Q: The target is a lysozyme inhibitor LprI family protein from Bacillaceae, possibly a single domain of it, and the starting design is an 85-residue minibinder.

Target: MERSLVEFEKALENGTTVEMKQAQGDIFTRWDNMLNEIYQVLEEQLSPRDMDKLREEQRNWIKYRDETAKEAASKYEGGTMESLEYISTQAGLTKERCYELVEGYME

Starting design: QKKEEEELEEEEEELEEAGDEALDAYEELSKKIKEAYESGNLEKAAKLAKELKVVRQKLFKILKKLFRVKKKKKKLKKKKKKKKQ

A model of the two together, with the target as the first chain:
Amino acid sequence: MERSLVEFEKALENGTTVEMKQAQGDIFTRWDNMLNEIYQVLEEQLSPRDMDKLREEQRNWIKYRDETAKEAASKYEGGTMESLEYISTQAGLTKERCYELVEGYME
Amino acid sequence: QKKEEEELEEEEEELEEAGDEALDAYEELSKKIKEAYESGNLEKAAKLAKELKVVRQKLFKILKKLFRVKKKKKKLKKKKKKKKQ
Repeated sequence: MERSLVEFEKALENGTTVEMKQAQGDIFTRWDNMLNEIYQVLEEQLSPRDMDKLREEQRNWIKYRDETAKEAASKYEGGTMESLEYISTQAGLTKERCYELVEGYME
Repeated sequence: QKKEEEELEEEEEELEEAGDEALDAYEELSKKIKEAYESGNLEKAAKLAKELKVVRQKLFKILKKLFRVKKKKKKLKKKKKKKKQ
């Protein structure tokens, strides 16, 4: 049975590092899917020119997200916490990008 | 200031949980729509698609509130740093 996001977030408080990485990976994937859904909605609503600008912003944001995650993870060099911090930062930034796009482009 | 920050943290936590619940609901409904379409039940798929639009609007309202709360928290933290100097 597939766990809800609420259950995964509660598990983060009590899980092992392996369970924490899995939970953050699930959070990342689900919010990345929602980001793609938001993007498709905006493609229906924005002019081709505004959508081209958004595509460029999204490419730049992906680079920013991944570089930020790498920098955050670097404080744990080579340990199991390095990959956890990396995916945790990616998940958080992806979730926040969803907020930013909806607030900035919708209604 | 400290009480205002605590209130914002509480509001953020509530909205984060509500956002996660709304995303769960959106994804569950999307899965049911896909299953209905794949089984040839186009009438069910269309009915659920109307429901999905309502759930999506709810989700997006929560996401907007989260962005605004997080922005307010950042402004409050900047003011605290300036006053400590």

How do the two sit together?

A: All structures here are computed, not measured, and each outcome rests on how a structure predictor rates the interface. Two binder helices lie against a mostly helical site. The first puts Leu23 and Tyr26 against the target's Met34, with acidic residues facing its Arg30 and Lys95. The second lays Leu59, Phe60, Leu63 and Phe67 across the target's Trp31, Met34, Ile38, Tyr99 and Val102. Each design is compared with the parent, the best design so far.

Q: The binder's Leu66 rests on the target's Tyr99. What happens with alanine in place of Leu66?

A: It comes out ahead in the prediction and becomes the parent. Alanine still touches Tyr99, so leucine's bulk seems unnecessary. Elsewhere, the binder's Lys71 gains a salt bridge to the target's Glu103, and binder Glu16 trades its bridge to target Lys95 for packing on Tyr99.

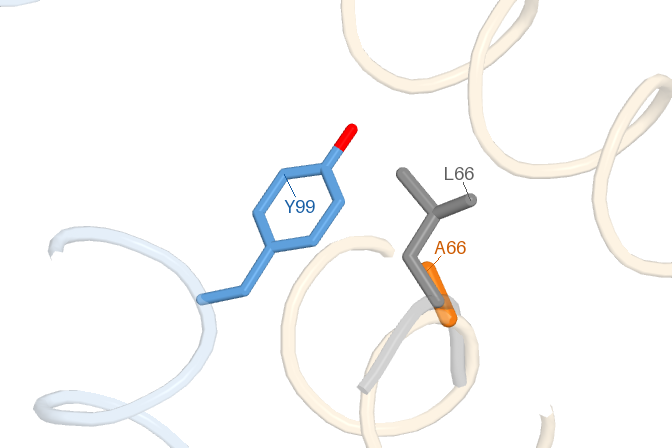
Alanine (new side chain, orange) in place of Leu66 (old, gray), beside the target's Tyr99 (blue). Each close-up shows one of several predicted models, with close polar atoms joined by dashes; only those that persist from model to model count as bonds in the text.

Q: What about arginine in place of Glu16, which now leans on the target's Tyr99?

A: That design comes out behind in the prediction. Arginine keeps the Tyr99 contact and pairs with the target's Glu96, but it brings a positive charge close to target Lys95. Repulsion probably outweighs the new pairing.

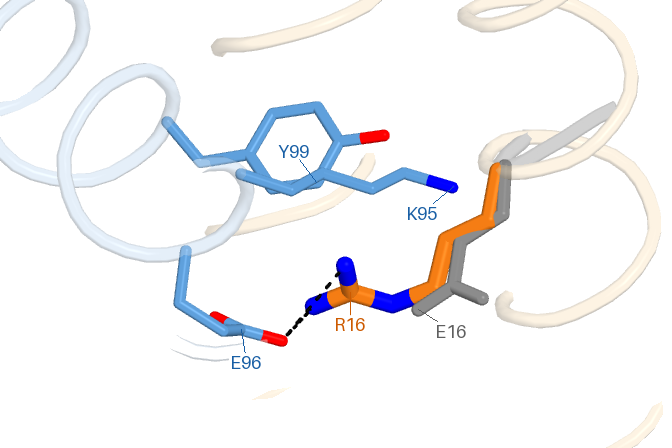
Arginine in place of Glu16, with the target's Lys95, Glu96 and Tyr99.

Q: Binder Leu63 sits against the target's Trp31, Tyr99 and Val102. How does phenylalanine in place of Leu63 fare?

A: The prediction puts it ahead, and it is carried forward. The ring keeps those neighbours and also reaches the target's Met34, Ile38 and Cys98, apparently filling a hydrophobic pocket that leucine only partly occupies. Binder Glu16 returns to its salt bridge with target Lys95.

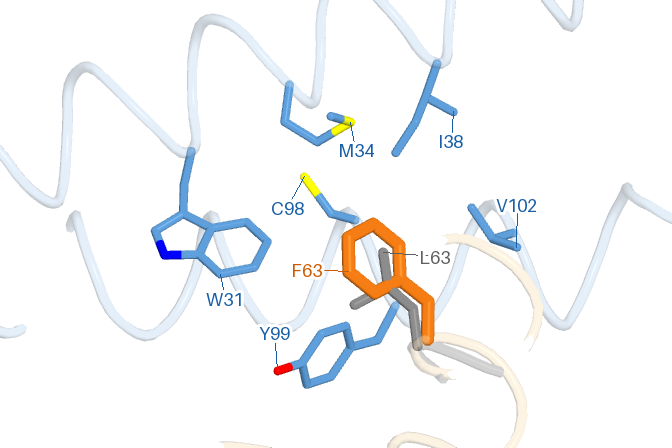
Phenylalanine in place of Leu63, among the target's Trp31, Met34, Ile38, Cys98, Tyr99 and Val102.

Q: Binder Lys64 lies along the target's Val102, Glu103 and Met106, and hydrogen-bonds to the backbone of Met106 and Glu107. And with histidine in place of Lys64?

A: It comes out far behind in the prediction. Histidine touches only Val102 and Glu103, and contacts elsewhere disappear, including the salt bridge from binder Asp20 to target Lys95. It is likely too short to reach the loop backbone that lysine's amino group holds.

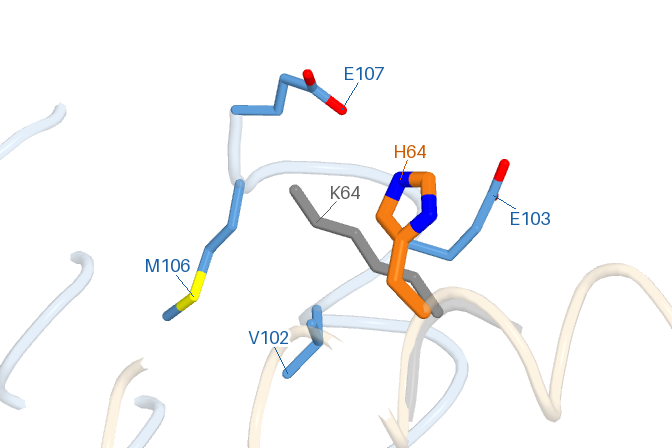
Histidine in place of Lys64, with the target's Val102, Glu103, Met106 and Glu107.

Q: What does tyrosine in place of Phe63 do in the target's pocket, between Trp31, Met34, Ile38, Cys98, Tyr99 and Val102?

A: In the prediction it falls behind the parent. The ring loses touch with Ile38 and Cys98. The added hydroxyl probably suits these greasy surroundings poorly, since burying a polar group without a partner is costly.

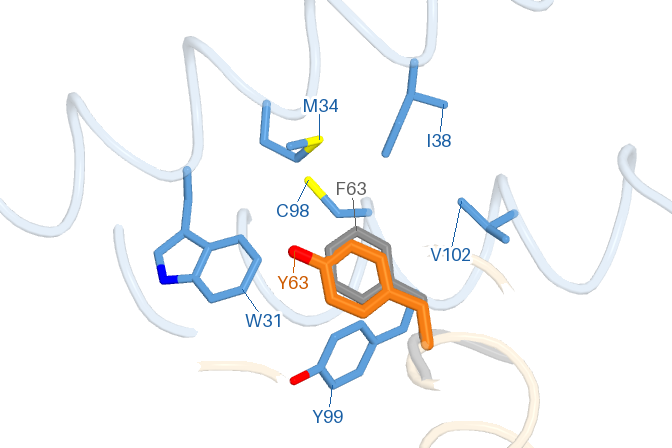
Tyrosine in place of Phe63, among the target's Trp31, Met34, Ile38, Cys98, Tyr99 and Val102.

Q: Binder Tyr26 presses against the target's Met34 and Glu37 and hydrogen-bonds to the latter. What of phenylalanine in place of Tyr26?

A: The two come out about level in the prediction, so tyrosine stays. Phenylalanine keeps the packing without the hydrogen bond, suggesting that the hydroxyl adds little.

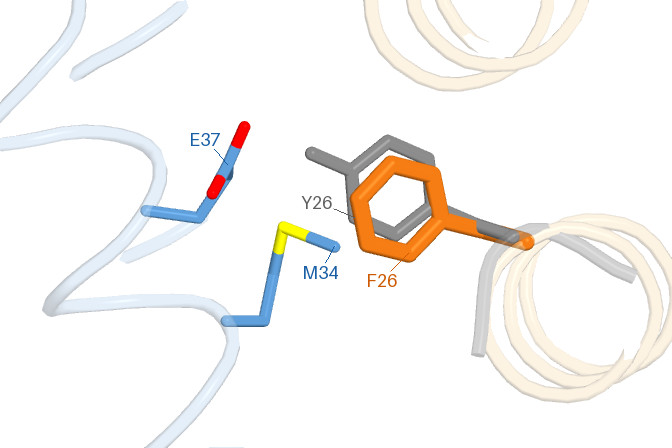
Phenylalanine in place of Tyr26, beside the target's Met34 and Glu37.

Q: How about asparagine in place of Lys70, which lies against the target's Tyr99?

A: The prediction barely moves, and the parent stands. Asparagine only grazes the target's Glu96 and Tyr99, so lysine's contact seems dispensable. Some contacts that vanish with histidine at binder position 64 vanish here too, so their loss alone cannot explain that setback.

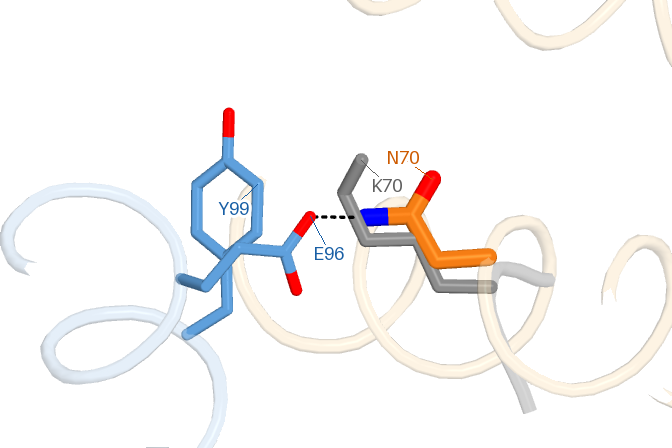
Asparagine in place of Lys70, near the target's Glu96 and Tyr99.

Q: Returning to the ring against the target's Met34 and Glu37, what happens with leucine in place of Tyr26?

A: This one comes out well behind in the prediction. Leucine loses Met34 and hardly reaches Glu37. Since phenylalanine is tolerated, the important feature is probably the aromatic ring's reach and flat face.

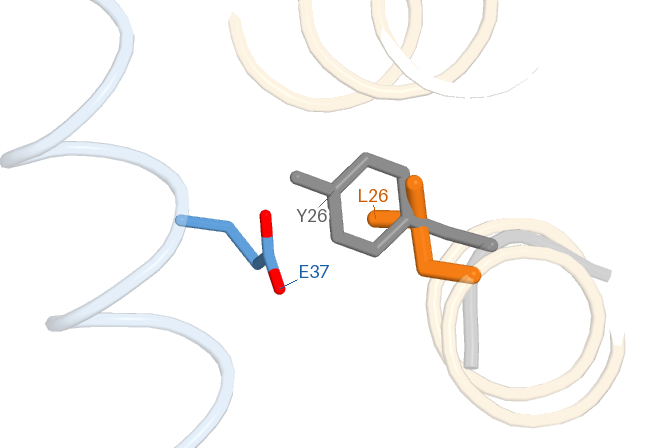
Leucine in place of Tyr26, near the target's Glu37, with the old binder laid onto the new pose.

Q: Binder Asp24 forms a salt bridge with the target's Arg30. What about tyrosine in place of Asp24?

A: It comes out roughly even in the prediction and is not kept. Tyrosine merely brushes Arg30. The bridge may be expendable because binder Glu27 also pairs with that arginine.

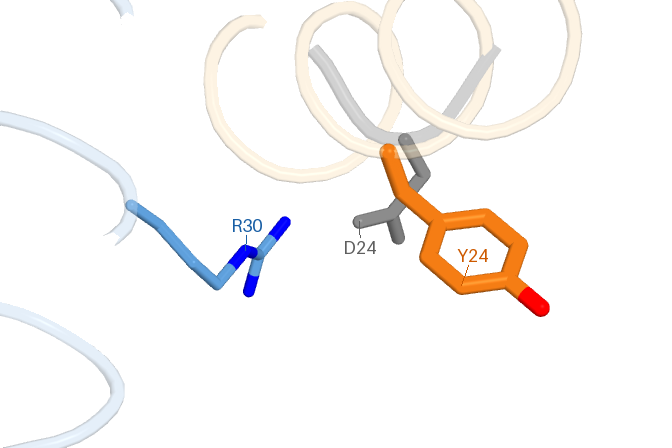
Tyrosine in place of Asp24, near the target's Arg30.

Q: And arginine in place of Lys64, the residue running past the target's Val102 and Glu103 to the backbone of Met106 and Glu107?

A: It comes out behind in the prediction, though by less than histidine. Arginine also keeps only Val102 and Glu103. Length and positive charge seem insufficient: its broad, flat tip may not fit where lysine's compact one meets the loop.

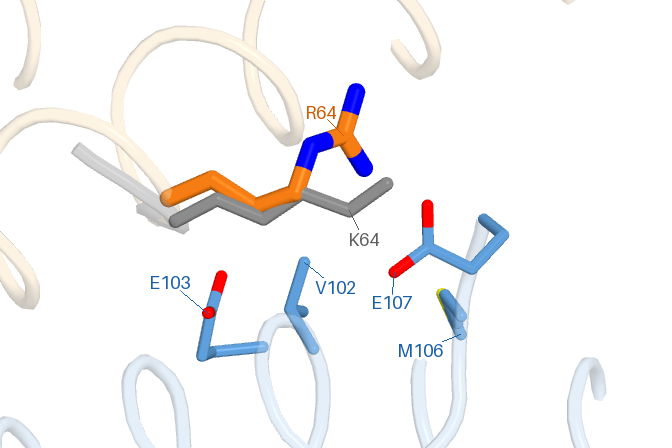
Arginine in place of Lys64, with the target's Val102, Glu103, Met106 and Glu107.

Q: Binder Phe67 covers the target's Tyr99, Glu100 and Glu103. How does arginine in place of Phe67 do?

A: The prediction has it about even, leaving the parent unchanged. Arginine covers the same residues while a few contacts shift elsewhere. Its long chain and positive charge plausibly suit this acidic patch as well as a ring does.

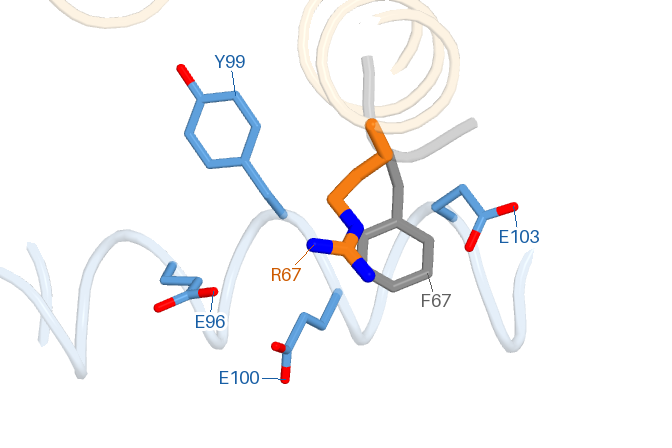
Arginine in place of Phe67, with the target's Glu96, Tyr99, Glu100 and Glu103.

Q: Binder Glu16 is salt-bridged to the target's Lys95. What follows from aspartate in place of Glu16?

A: Aspartate comes out ahead in the prediction, making this the new parent. It nestles against Lys95 and hydrogen-bonds to the target's Tyr99, while binder Phe67 gains contact with target Glu96. The shorter acid may fit more snugly while keeping a negative charge near the lysine.

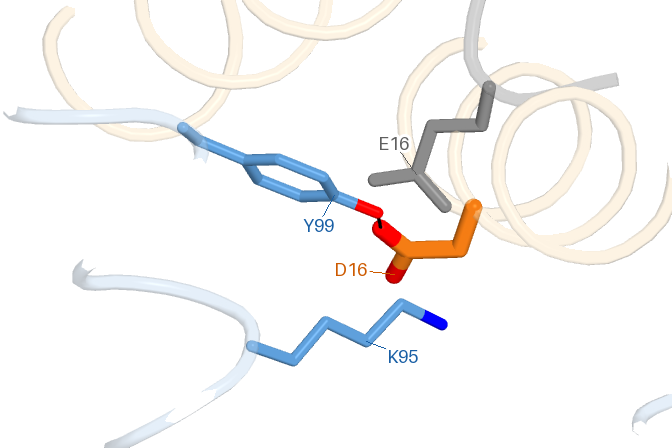
Aspartate in place of Glu16, with the target's Lys95 and Tyr99.

Q: What about tyrosine in place of Phe67, which now spans the target's Glu96, Tyr99, Glu100 and Glu103?

A: It is neither ahead nor behind in the prediction, and phenylalanine remains. Tyrosine keeps those contacts and adds a hydrogen bond to Glu100, which may gain little if water can serve the glutamate equally well.

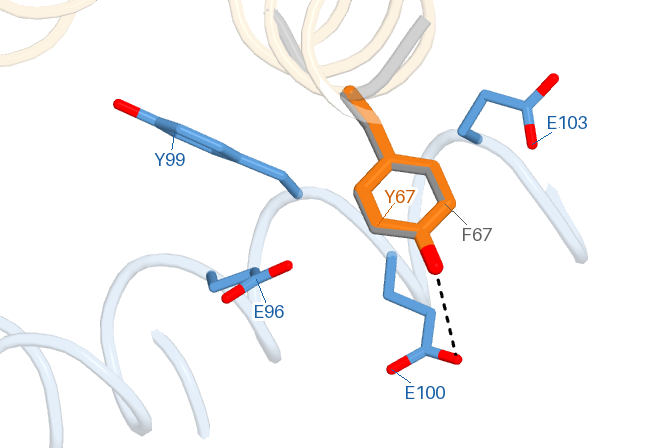
Tyrosine in place of Phe67, with the target's Glu96, Tyr99, Glu100 and Glu103.

Q: Binder Leu76, on the second helix, has no lasting contact with the target. What does valine in place of Leu76 do?

A: The predicted result is essentially unchanged, so leucine stays. Valine makes no lasting contact either, as expected away from the interface.

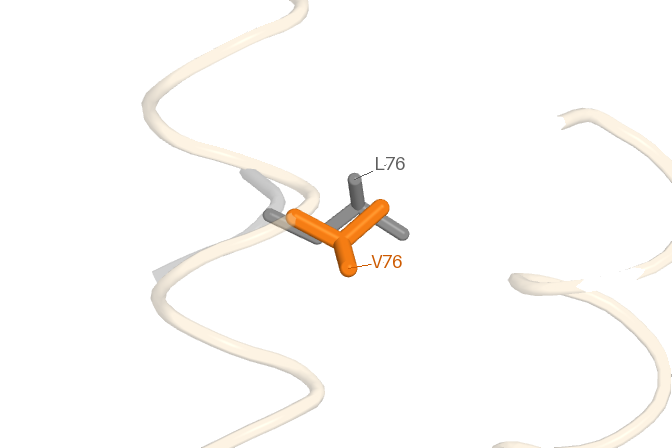
Valine in place of Leu76, with no target residue close enough to draw.

Q: Binder Glu27 lies against the target's Arg30 and pairs with its charge. And serine in place of Glu27?

A: It finishes about level in the prediction and is not carried forward. Serine scarcely meets Arg30. Either of the binder's acids at 24 and 27 seems expendable alone, though no design removes both.

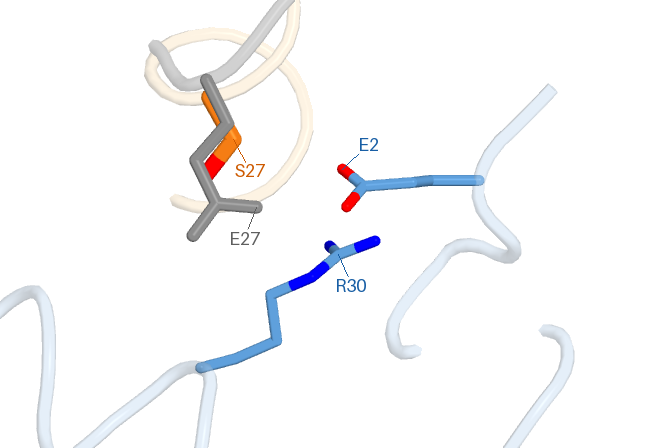
Serine in place of Glu27, with the target's Glu2 and Arg30.

Q: Binder Gly19 only skims the target's Trp31. How does alanine in place of Gly19 fare?

A: This mutation comes out ahead in the prediction and joins the parent. The new methyl group rests on the target's Tyr99, probably filling a small gap. Alanine also favors a helix more than glycine does, which may help.

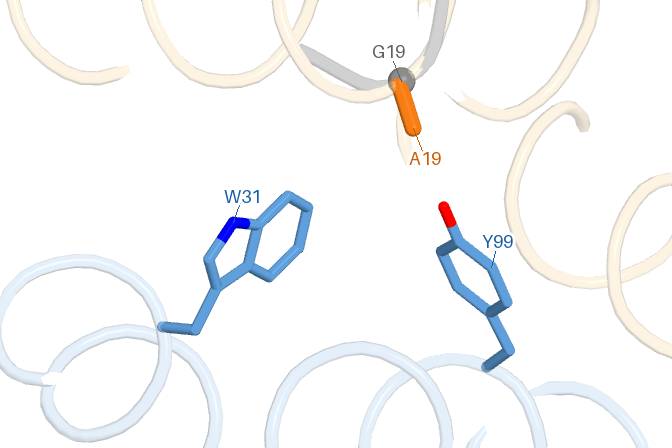
Alanine in place of Gly19, with the target's Trp31 and Tyr99.

Q: What about tryptophan in place of Phe63, amid the target's Trp31, Met34, Ile38, Cys98, Tyr99 and Val102?

A: It lands far behind in the prediction. The modelled placement of the binder is too uncertain for contacts to explain why, but the double ring may simply be too large for the pocket.

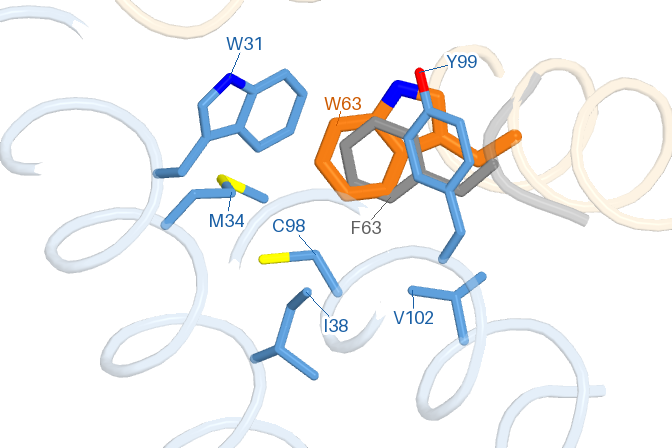
Tryptophan in place of Phe63, with the target's Trp31, Met34, Ile38, Cys98, Tyr99 and Val102.

Q: Which design is best overall?

A: The one carrying Asp16, Ala19, Phe63 and Ala66. It comes out far ahead of the starting design in the prediction, with a confidently modelled interface, though whether it really binds is unknown.

Final design: QKKEEEELEEEEEELDEAADEALDAYEELSKKIKEAYESGNLEKAAKLAKELKVVRQKLFKIFKKAFRVKKKKKKLKKKKKKKKQ

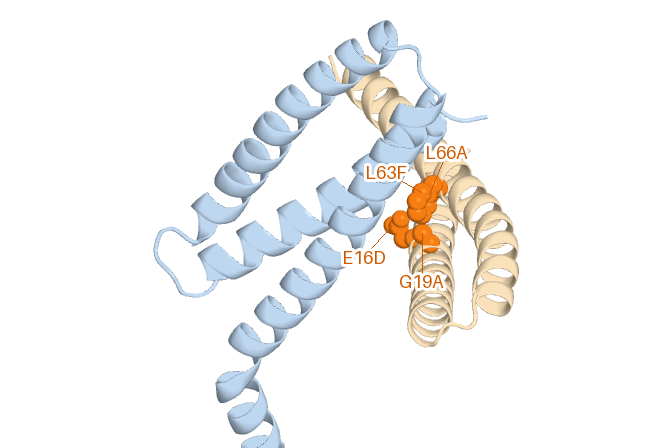
The final complex, with the target in pale blue, the binder in pale orange and the side chains that differ from the start as orange spheres.

Q: What does this target want from a binder?

A: The predictions favor phenylalanine at binder position 63, filling the target's hydrophobic pocket between Trp31 and Val102. They favor lysine at 64, reaching the backbone of the target's Met106 and Glu107, and an aromatic ring at 26, against its Met34 and Glu37. Around the target's Tyr99, they prefer small side chains: alanine at binder positions 19 and 66, and aspartate at 16, next to target Lys95.

The binder's Leu23, Leu59 and Phe60 also make hydrophobic contacts, but are untested. Positions 24, 27, 67, 70 and 76 tolerate the single mutations tried, and adding a salt bridge or hydrogen bond does not by itself ensure a predicted gain. The predictions argue against a positive charge at 16, leucine at 26, tyrosine or tryptophan at 63, and histidine or arginine at 64.